Engineer: The target is an ArnR1-like winged helix-turn-helix domain-containing protein from Methanobrevibacter: MSKDNDELLKLTSYVQISKYREKTLKSIGDEVKIPTNIAKDSGIRTNHISKVLSELKNKEIVECINEEARKGRLYRLTDTGKEVLETIKDKEE

The starting design is a 92-residue minibinder: NPEAEMNEVGPDGLTKREVILEMQKDMLGRGLMMFMKAIKSKNGAKSLRILKENLKDIPESNMEAFRAMMKREKPELGKYVEMFLAFLLSNQ

Backbone model:
């Protein structure tokens, strides 16, 4: 319980320190998207989105549904990523 | 060649190096604000530890770029910028 709250605090801070991570997280939401649609929806350049998706995946905040694909990789928030998103939205009221 | 890859210009006109610099200057800007809040907080020590961990991989050259940008755009924060960068470099 307290250990889970500490981890959530760390992951939320990890996202909030970067506008790119925060916008990417918000633009995915409850949907499943390819990187070019994430870039389009967030207004962030594709090269930044590629870097951000790698970072968020490494923290298990997002996941790729079809890892074997070379093109058209589909991303969604994990359960952890959804918790982080809700925490950020609660802080914004 | 890893160094040449970092300097290749992508289709959007930016190199990988430039993408990383932009992202890290943003992180340092948000980090400065978090730092300023934490040093005024009664219980800011945990926030400071998390902040340092989140910014640990930013190289000094990108911190210098941030310092130059802040000197240009927000010189009134110069004291806090120097405190913040010294904090990030401590025990590294």
């Amino acid at each position: 319980m307290s250990k889970d709250n500490d981890e959530l605090l760390k992951l939320t801070s990890y996202v909030q320190i970067s506008k790119y991570r925060e916008k990417t997280l918000k633009s995915i939401g409850d949907e499943v998207k390819i990187p070019t649609n994430i870039a389009k929806d967030s207004g962030i350049r594709t090269n930044h989105i590629s870097k951000v998706l790698s970072e968020l995946k490494n923290k298990e905040i997002v996941e790729c549904i079809n890892e074997e694909a070379r093109k058209g990789r589909l991303y969604r928030l994990t359960d952890t990523g959804k918790e982080v998103l809700e925490t950020i939205k609660d802080k914004e009221e | 060649n890893p160094e040449a890859e970092m300097n290749e210009v992508g289709p959007d006109g930016l190199t990988k190096r430039e993408v990383i610099l932009e992202m890290q200057k943003d992180m340092l800007g948000r980090g400065l604000m978090m730092f300023m809040k934490a040093i005024k907080s009664k219980n800011g020590a945990k926030s400071l530890r998390i902040l340092k961990e989140n910014l640990k991989d930013i190289p000094e050259s990108n911190m210098e770029a941030f310092r130059a940008m802040m000197k240009r755009e927000k010189p009134e924060l110069g004291k806090y910028v120097e405190m913040f960068l010294a904090f990030l470099l401590s025990n590294q």

How does it sit?

Analyst: All structures and binding outcomes here are predicted, not measured. The binder's second helix lays Asp26, Met27, Arg30 and Met34 along target residues Gln16 to Glu22, while its Val19, Glu22 and Met23 meet target His48. Binder loop residues Asp12 and Leu14 touch target Arg45. From the third helix, Lys46 and Ile50 rest against target Leu9, and Leu55 against target Ile17.

Engineer: The first candidate has glutamate in place of the binder's Ile20, leucine in place of Lys25 and alanine in place of Lys37. Does it still hold on as well?

Analyst: Yes, and even better in the prediction, so it becomes the current lead. Ile20 only grazes target Lys51, and none of the new side chains makes a lasting target contact. The contacts don't explain the gain.

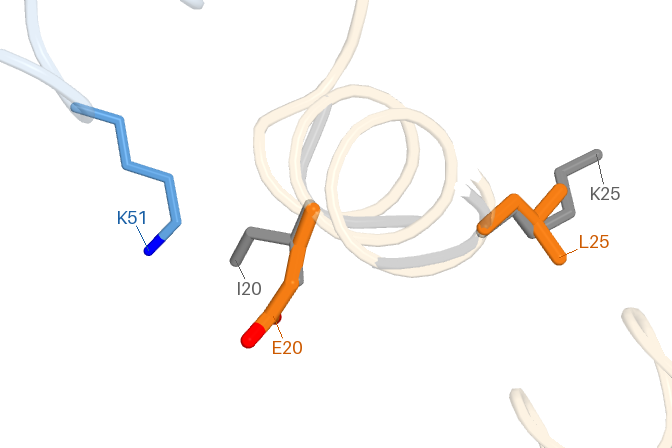
Glutamate in place of Ile20 and leucine in place of Lys25 are shown with target Lys51, old side chains gray, new ones orange and target residues blue. In every panel, a dashed line is a polar contact in that particular model; a bond that most other predictions lack is treated as absent in the text.

Engineer: Do glycine in place of Asp26, arginine in place of Met27 and glutamate in place of Lys46 reduce affinity?

Analyst: Yes, predicted affinity falls sharply, with no reliable bound arrangement. In the current lead, Asp26 hydrogen-bonds to the backbone of target Lys19, Met27 covers target Ile17 and Ser18, and Lys46 forms a salt bridge with target Asp6. Glutamate may repel that aspartate, and glycine may loosen the helix.

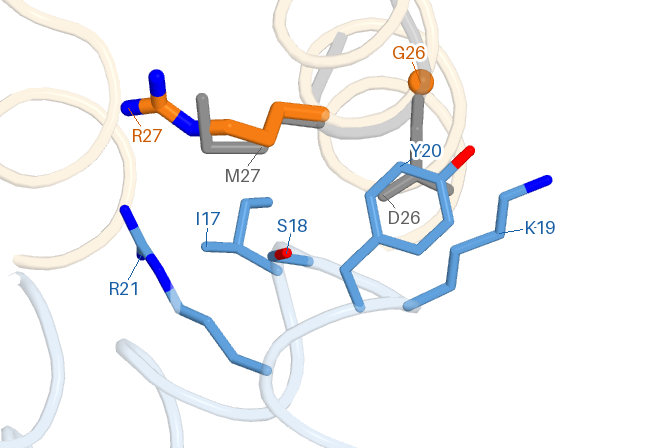
Arginine in place of Met27 and glycine in place of Asp26 appear with target Ile17 through Arg21.

Engineer: Could tyrosine in place of Asp26 and lysine in place of Arg30 boost binding?

Analyst: No, modelled binding is much weaker, and the binder's placement is uncertain. Arg30 hydrogen-bonds to the backbone of target Gln16 and pairs with target Glu22. Lysine keeps the charge but may not span both partners, while tyrosine removes Asp26's carboxylate.

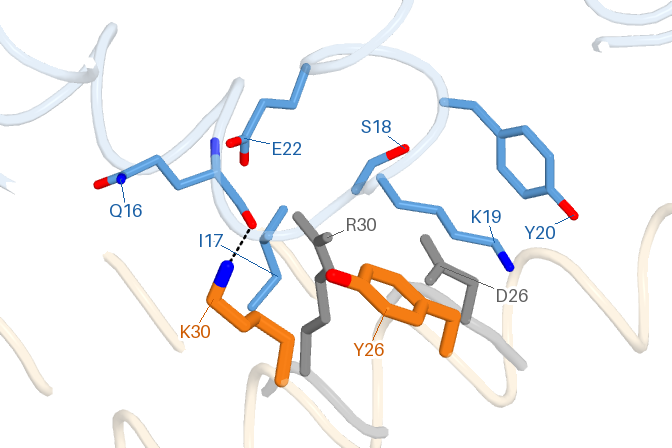
Lysine in place of Arg30 and tyrosine in place of Asp26 appear with target Gln16, Lys19 and Glu22.

Engineer: Is a candidate with histidine in place of Arg30, glutamine in place of Gly31 and isoleucine in place of Leu55 worth pursuing?

Analyst: No, it is predicted to bind far worse, without a convincing fit. All three original residues touch target Ile17, Gly31 only lightly, so the replacements may disturb the packing around it.

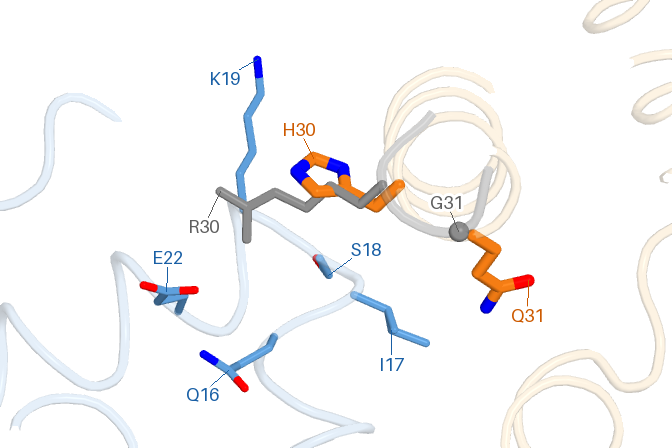
Histidine in place of Arg30 and glutamine in place of Gly31 appear with target Gln16, Ile17 and Glu22.

Engineer: Label threonine in place of Arg30, with phenylalanine in place of both Gly31 and Lys46: gain, loss or neutral?

Analyst: A large predicted loss. Thr30 and Phe31 touch target Ile17, but arginine's polar bonds vanish, and Phe46 gives up the salt bridge to target Asp6. Binder Met34, Ile50 and Leu55 also lose contacts, suggesting a wider shift.

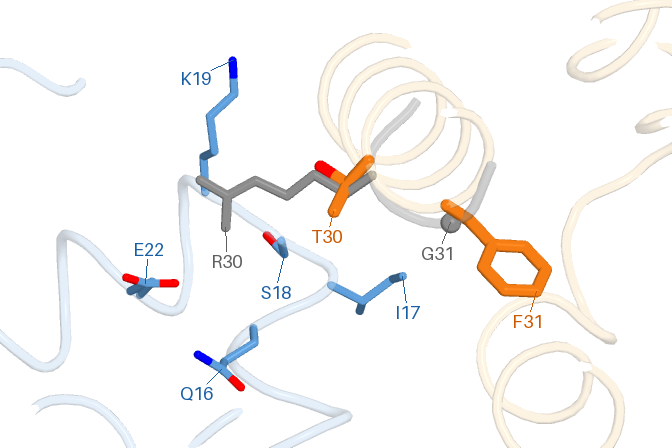
Threonine in place of Arg30 and phenylalanine in place of Gly31 appear with target Ile17 and Glu22.

Engineer: I'm considering ordering leucine in place of Met27 with isoleucine in place of Arg30. Better or worse than the current lead?

Analyst: Worse; computed binding drops. Both preserve the packing around target Ile17 and Ser18, and binder Glu20 gains a salt bridge to target Lys51. Isoleucine cannot supply arginine's hydrogen bond or charge, which suggests packing alone is insufficient.

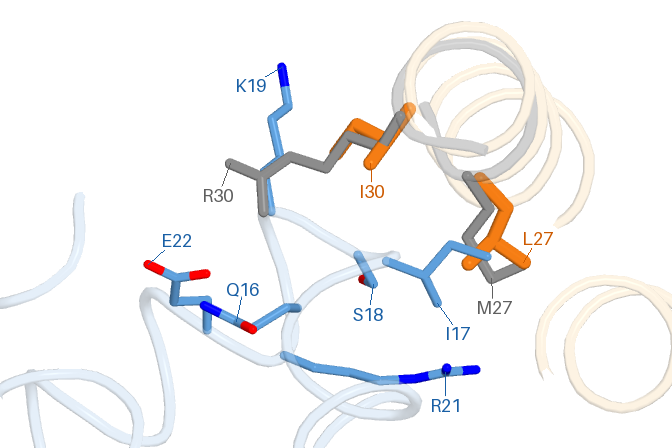
Isoleucine in place of Arg30 and leucine in place of Met27 appear with target Ile17, Ser18 and Glu22.

Engineer: With serine in place of Asp12, phenylalanine in place of Met27 and alanine in place of Arg30, does the binder hold on as well?

Analyst: No, it is expected to hold far less well, and no dependable pose emerges. Alanine cannot reach as arginine does, and phenylalanine is stiffer than methionine. Asp12's contact with target Arg45 may suffer too.

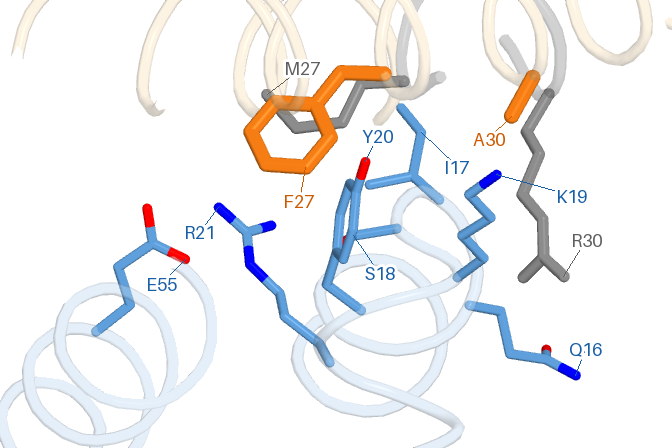
Alanine in place of Arg30 and phenylalanine in place of Met27 appear with target Gln16 through Arg21.

Engineer: Do histidine in place of Met23, phenylalanine in place of Asp26 and alanine in place of Leu51 lower affinity?

Analyst: Yes, predicted affinity drops greatly, leaving the docking unresolved. Met23 nestles against target Tyr20, His48 and Lys51, and Asp26 also meets that tyrosine, so rigid rings may fit poorly there. Leu51 merely brushes target Ile17.

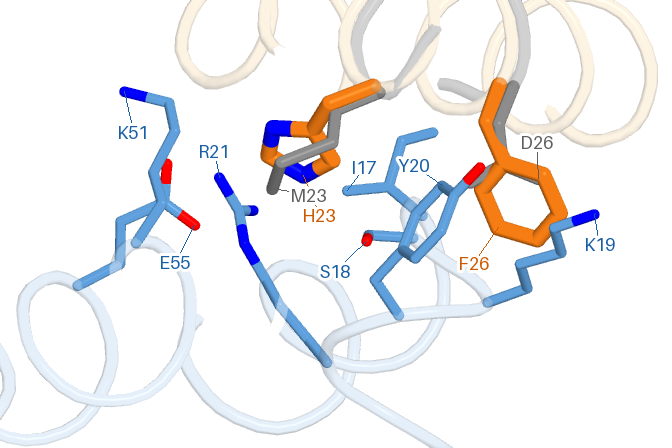
Histidine in place of Met23 and phenylalanine in place of Asp26 are overlaid on the current lead's pose, with target Lys19, Tyr20 and Lys51.

Engineer: Could lysine in place of Asp12 and aspartate in place of binder Glu22 strengthen binding?

Analyst: No, predicted binding stays level, and the current lead stands. Lys12 leaves target Arg45 and skims target Thr46 and Asn47, while Asp22 keeps the hydrogen bond to target His48. New contacts, including binder Glu20 with target Lys51, may compensate.

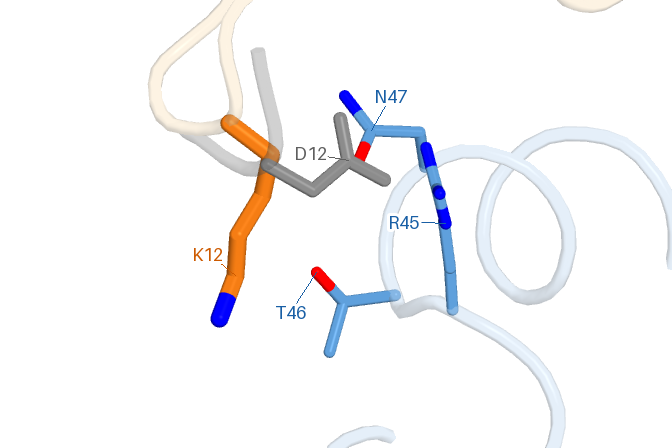
Lysine in place of Asp12 appears with target Arg45, Thr46 and Asn47.

Engineer: Are serine in place of Asp26, tyrosine in place of Asn54 and methionine in place of Leu55 worth pursuing?

Analyst: No, modelled binding is far worse, with no trustworthy placement. Serine may not reproduce Asp26's bond to the target backbone. Asn54 lightly touches target Ser13 and Tyr14, and Leu55 meets target Ile17, so crowding there is also possible.

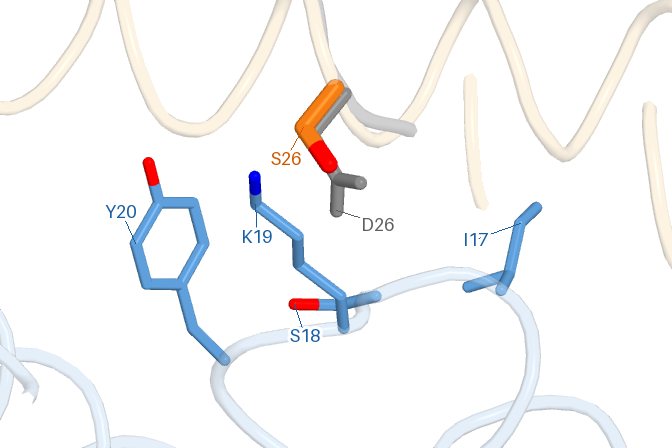
Serine in place of Asp26 appears with target Ile17 through Tyr20.

Engineer: Is lysine in place of both Ala45 and Ala86 a gain, a loss or neutral?

Analyst: A predicted gain, and both lysines join the current lead. Neither position steadily touches the target, before or after. Binder Glu22 gains a salt bridge with target Arg45, which may help, though the contacts don't show how the lysines would cause it.

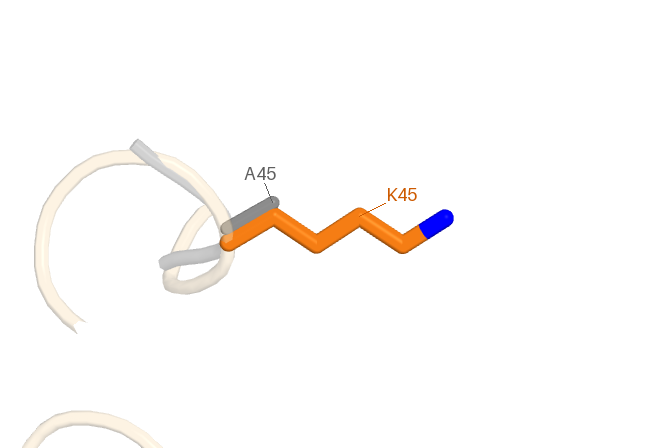
Lysine in place of Ala45 appears with no target residue close enough to draw.

Engineer: Before I order phenylalanine in place of Met27 with asparagine in place of Arg30, is it better or worse?

Analyst: Much worse, by prediction. Phe27 trades target Ile17 for target Arg21. Asn30 hydrogen-bonds to the backbone of target Ile17, but the links to target Gln16 and Glu22 disappear, plausibly because asparagine is short and uncharged.

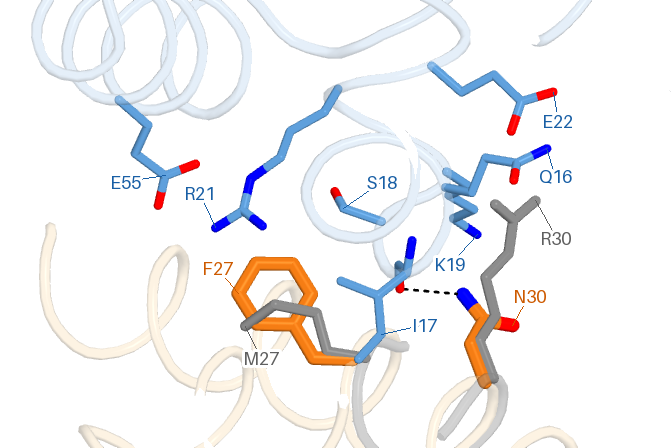
Asparagine in place of Arg30 and phenylalanine in place of Met27 appear with target Ile17, Arg21 and Glu22.

Engineer: With glutamate in place of Pro11, isoleucine in place of Val19 and phenylalanine in place of Met34, does it still hold on?

Analyst: Yes, about as well in the prediction, so the current lead stays. Ile19 still meets target Asn47 and His48, and Phe34 target Gln16 and Ile17, suggesting room for larger hydrophobic groups. Glu11 touches target Asn47 more faintly than proline does.

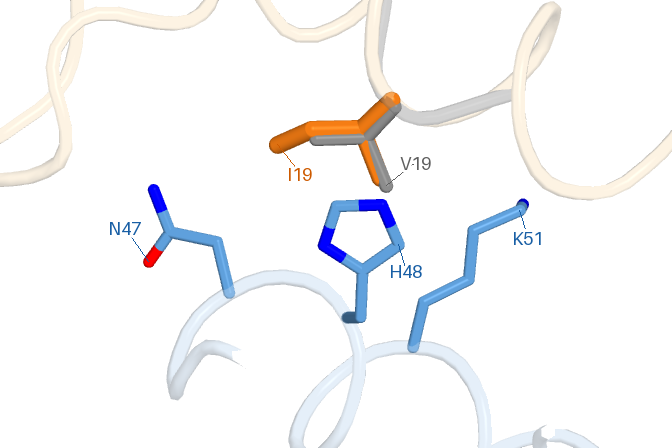
Isoleucine in place of Val19 appears with target Asn47, His48 and Lys51.

Engineer: Does tyrosine in place of both Arg30 and Leu51 reduce affinity?

Analyst: Yes, computed affinity falls steeply. Tyr30 lies against target Gln16 and Ile17 without arginine's polar bonds, and binder Met34 loses both those neighbors, perhaps displaced by the ring. Tyr51, like leucine, hardly reaches target Ile17.

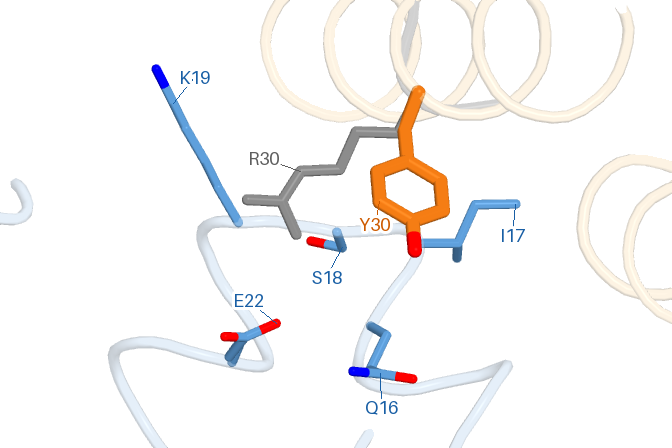
Tyrosine in place of Arg30 appears with target Gln16, Ile17 and Glu22.

Engineer: Could aspartate in place of binder Glu22 and arginine in place of Lys46 boost binding?

Analyst: No, binding is expected to stay level, so neither is kept. Asp22 loses the salt bridge to target Arg45 but hydrogen-bonds to target Tyr20 as well as His48. Arg46 still pairs with target Asp6, so either positive side chain seems to serve.

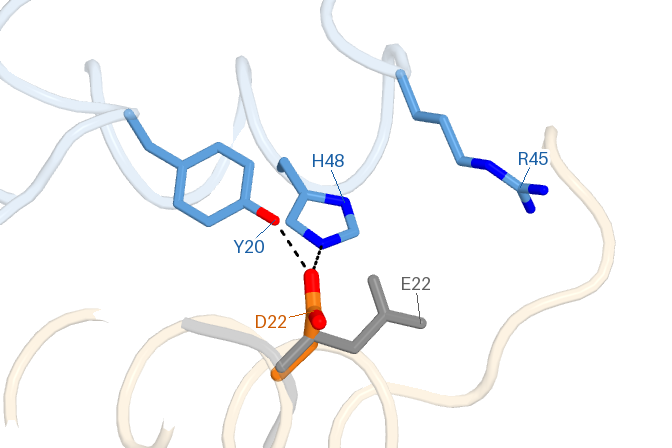
Aspartate in place of binder Glu22 appears with target Tyr20, Arg45 and His48.

Engineer: Is a candidate with proline in place of Asp26, isoleucine in place of Arg30 and glutamine in place of Met34 worth taking further?

Analyst: No, it is predicted to bind worse. Pro26 makes no lasting target contact and may strain the helix. Ile30 retains only target Ile17, which Gln34 scarcely touches, so both polar bonding and packing thin out.

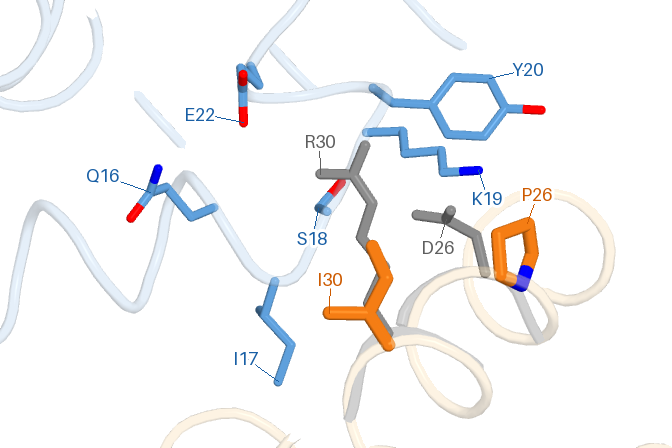
Isoleucine in place of Arg30 and proline in place of Asp26 appear with target Ile17, Lys19 and Glu22.

Engineer: How would you label valine in place of Leu14 with leucine in place of Arg30?

Analyst: A predicted loss. Leu30 rests on target Ile17 and Ser18 but lacks arginine's polar bonds. Val14 meets target Asn47 instead of Arg45, and binder Glu22 loses its salt bridge to that arginine. Either replacement could contribute.

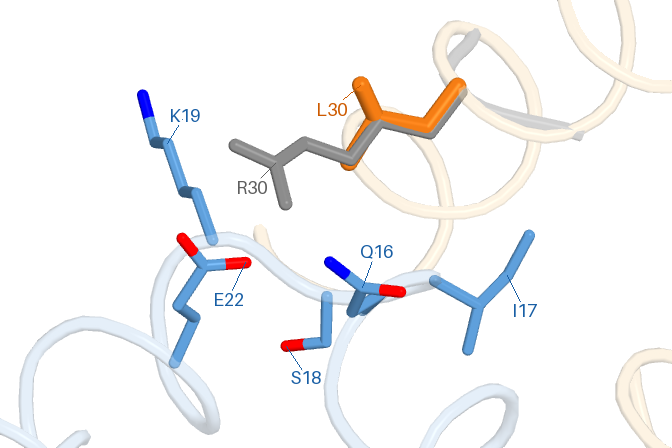
Leucine in place of Arg30 appears with target Ile17, Ser18 and Glu22.

Engineer: If I order phenylalanine in place of Met27 with valine in place of Ile50, should I expect better or worse binding?

Analyst: Far worse, according to the prediction. Phe27 keeps target Ile17 and Ser18, while the shorter Val50 keeps target Lys10 but loses target Leu9. That modest change doesn't fully explain so large a drop.

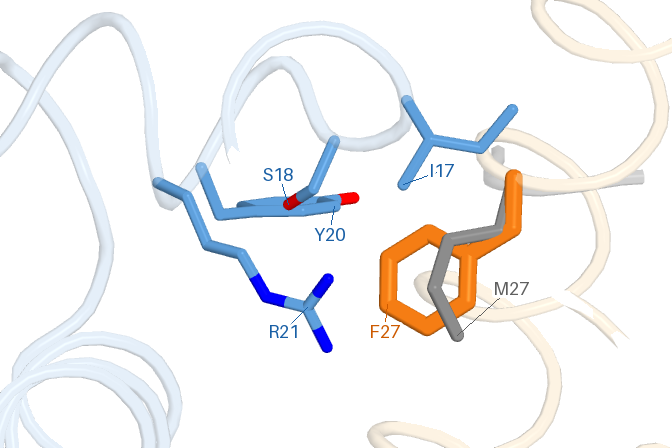
Phenylalanine in place of Met27 appears with target Ile17, Ser18, Tyr20 and Arg21.

Engineer: Which design comes out best overall?

Analyst: The current lead, predicted to bind far better than the start. It carries Glu20, Leu25, Ala37, Lys45 and Lys86, none in steady contact with the target. Its sequence is: NPEAEMNEVGPDGLTKREVELEMQLDMLGRGLMMFMAAIKSKNGKKSLRILKENLKDIPESNMEAFRAMMKREKPELGKYVEMFLKFLLSNQ

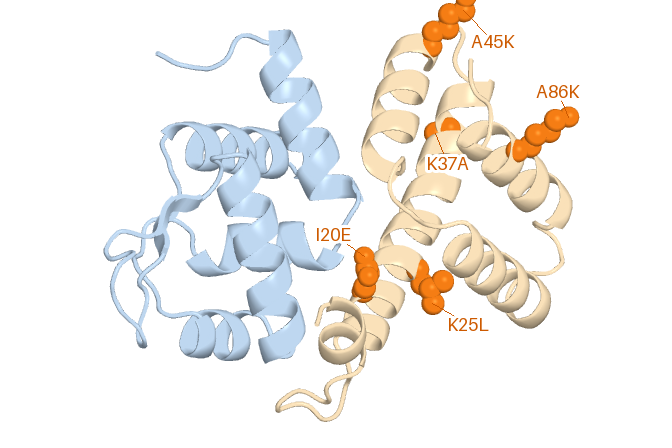
The final complex shows the target in pale blue and the binder in pale orange, with side chains that differ from the start as orange spheres.

Engineer: What does this target want from a binder?

Analyst: The predictions favor keeping Arg30, which reaches both the backbone of target Gln16 and the charge of target Glu22, and Asp26, which bonds to the backbone of target Lys19. Every candidate replacing either fares worse, though always alongside other replacements. Around them, the favored binder has flexible, hydrophobic Met23 and Met27, methionine or phenylalanine at 34, and Ile50 and Leu55 against target Leu9 and Ile17, respectively.

They also favor a positive side chain at binder position 46, facing target Asp6, an acidic one at 22, facing target His48, and valine or isoleucine at 19. Binder loop positions 11 and 12 appear more forgiving, and positions outside the interface are worth exploring. The predictions argue against trading the polar anchors for packing alone, and against phenylalanine at binder position 27, which accompanies a large predicted loss each time it appears.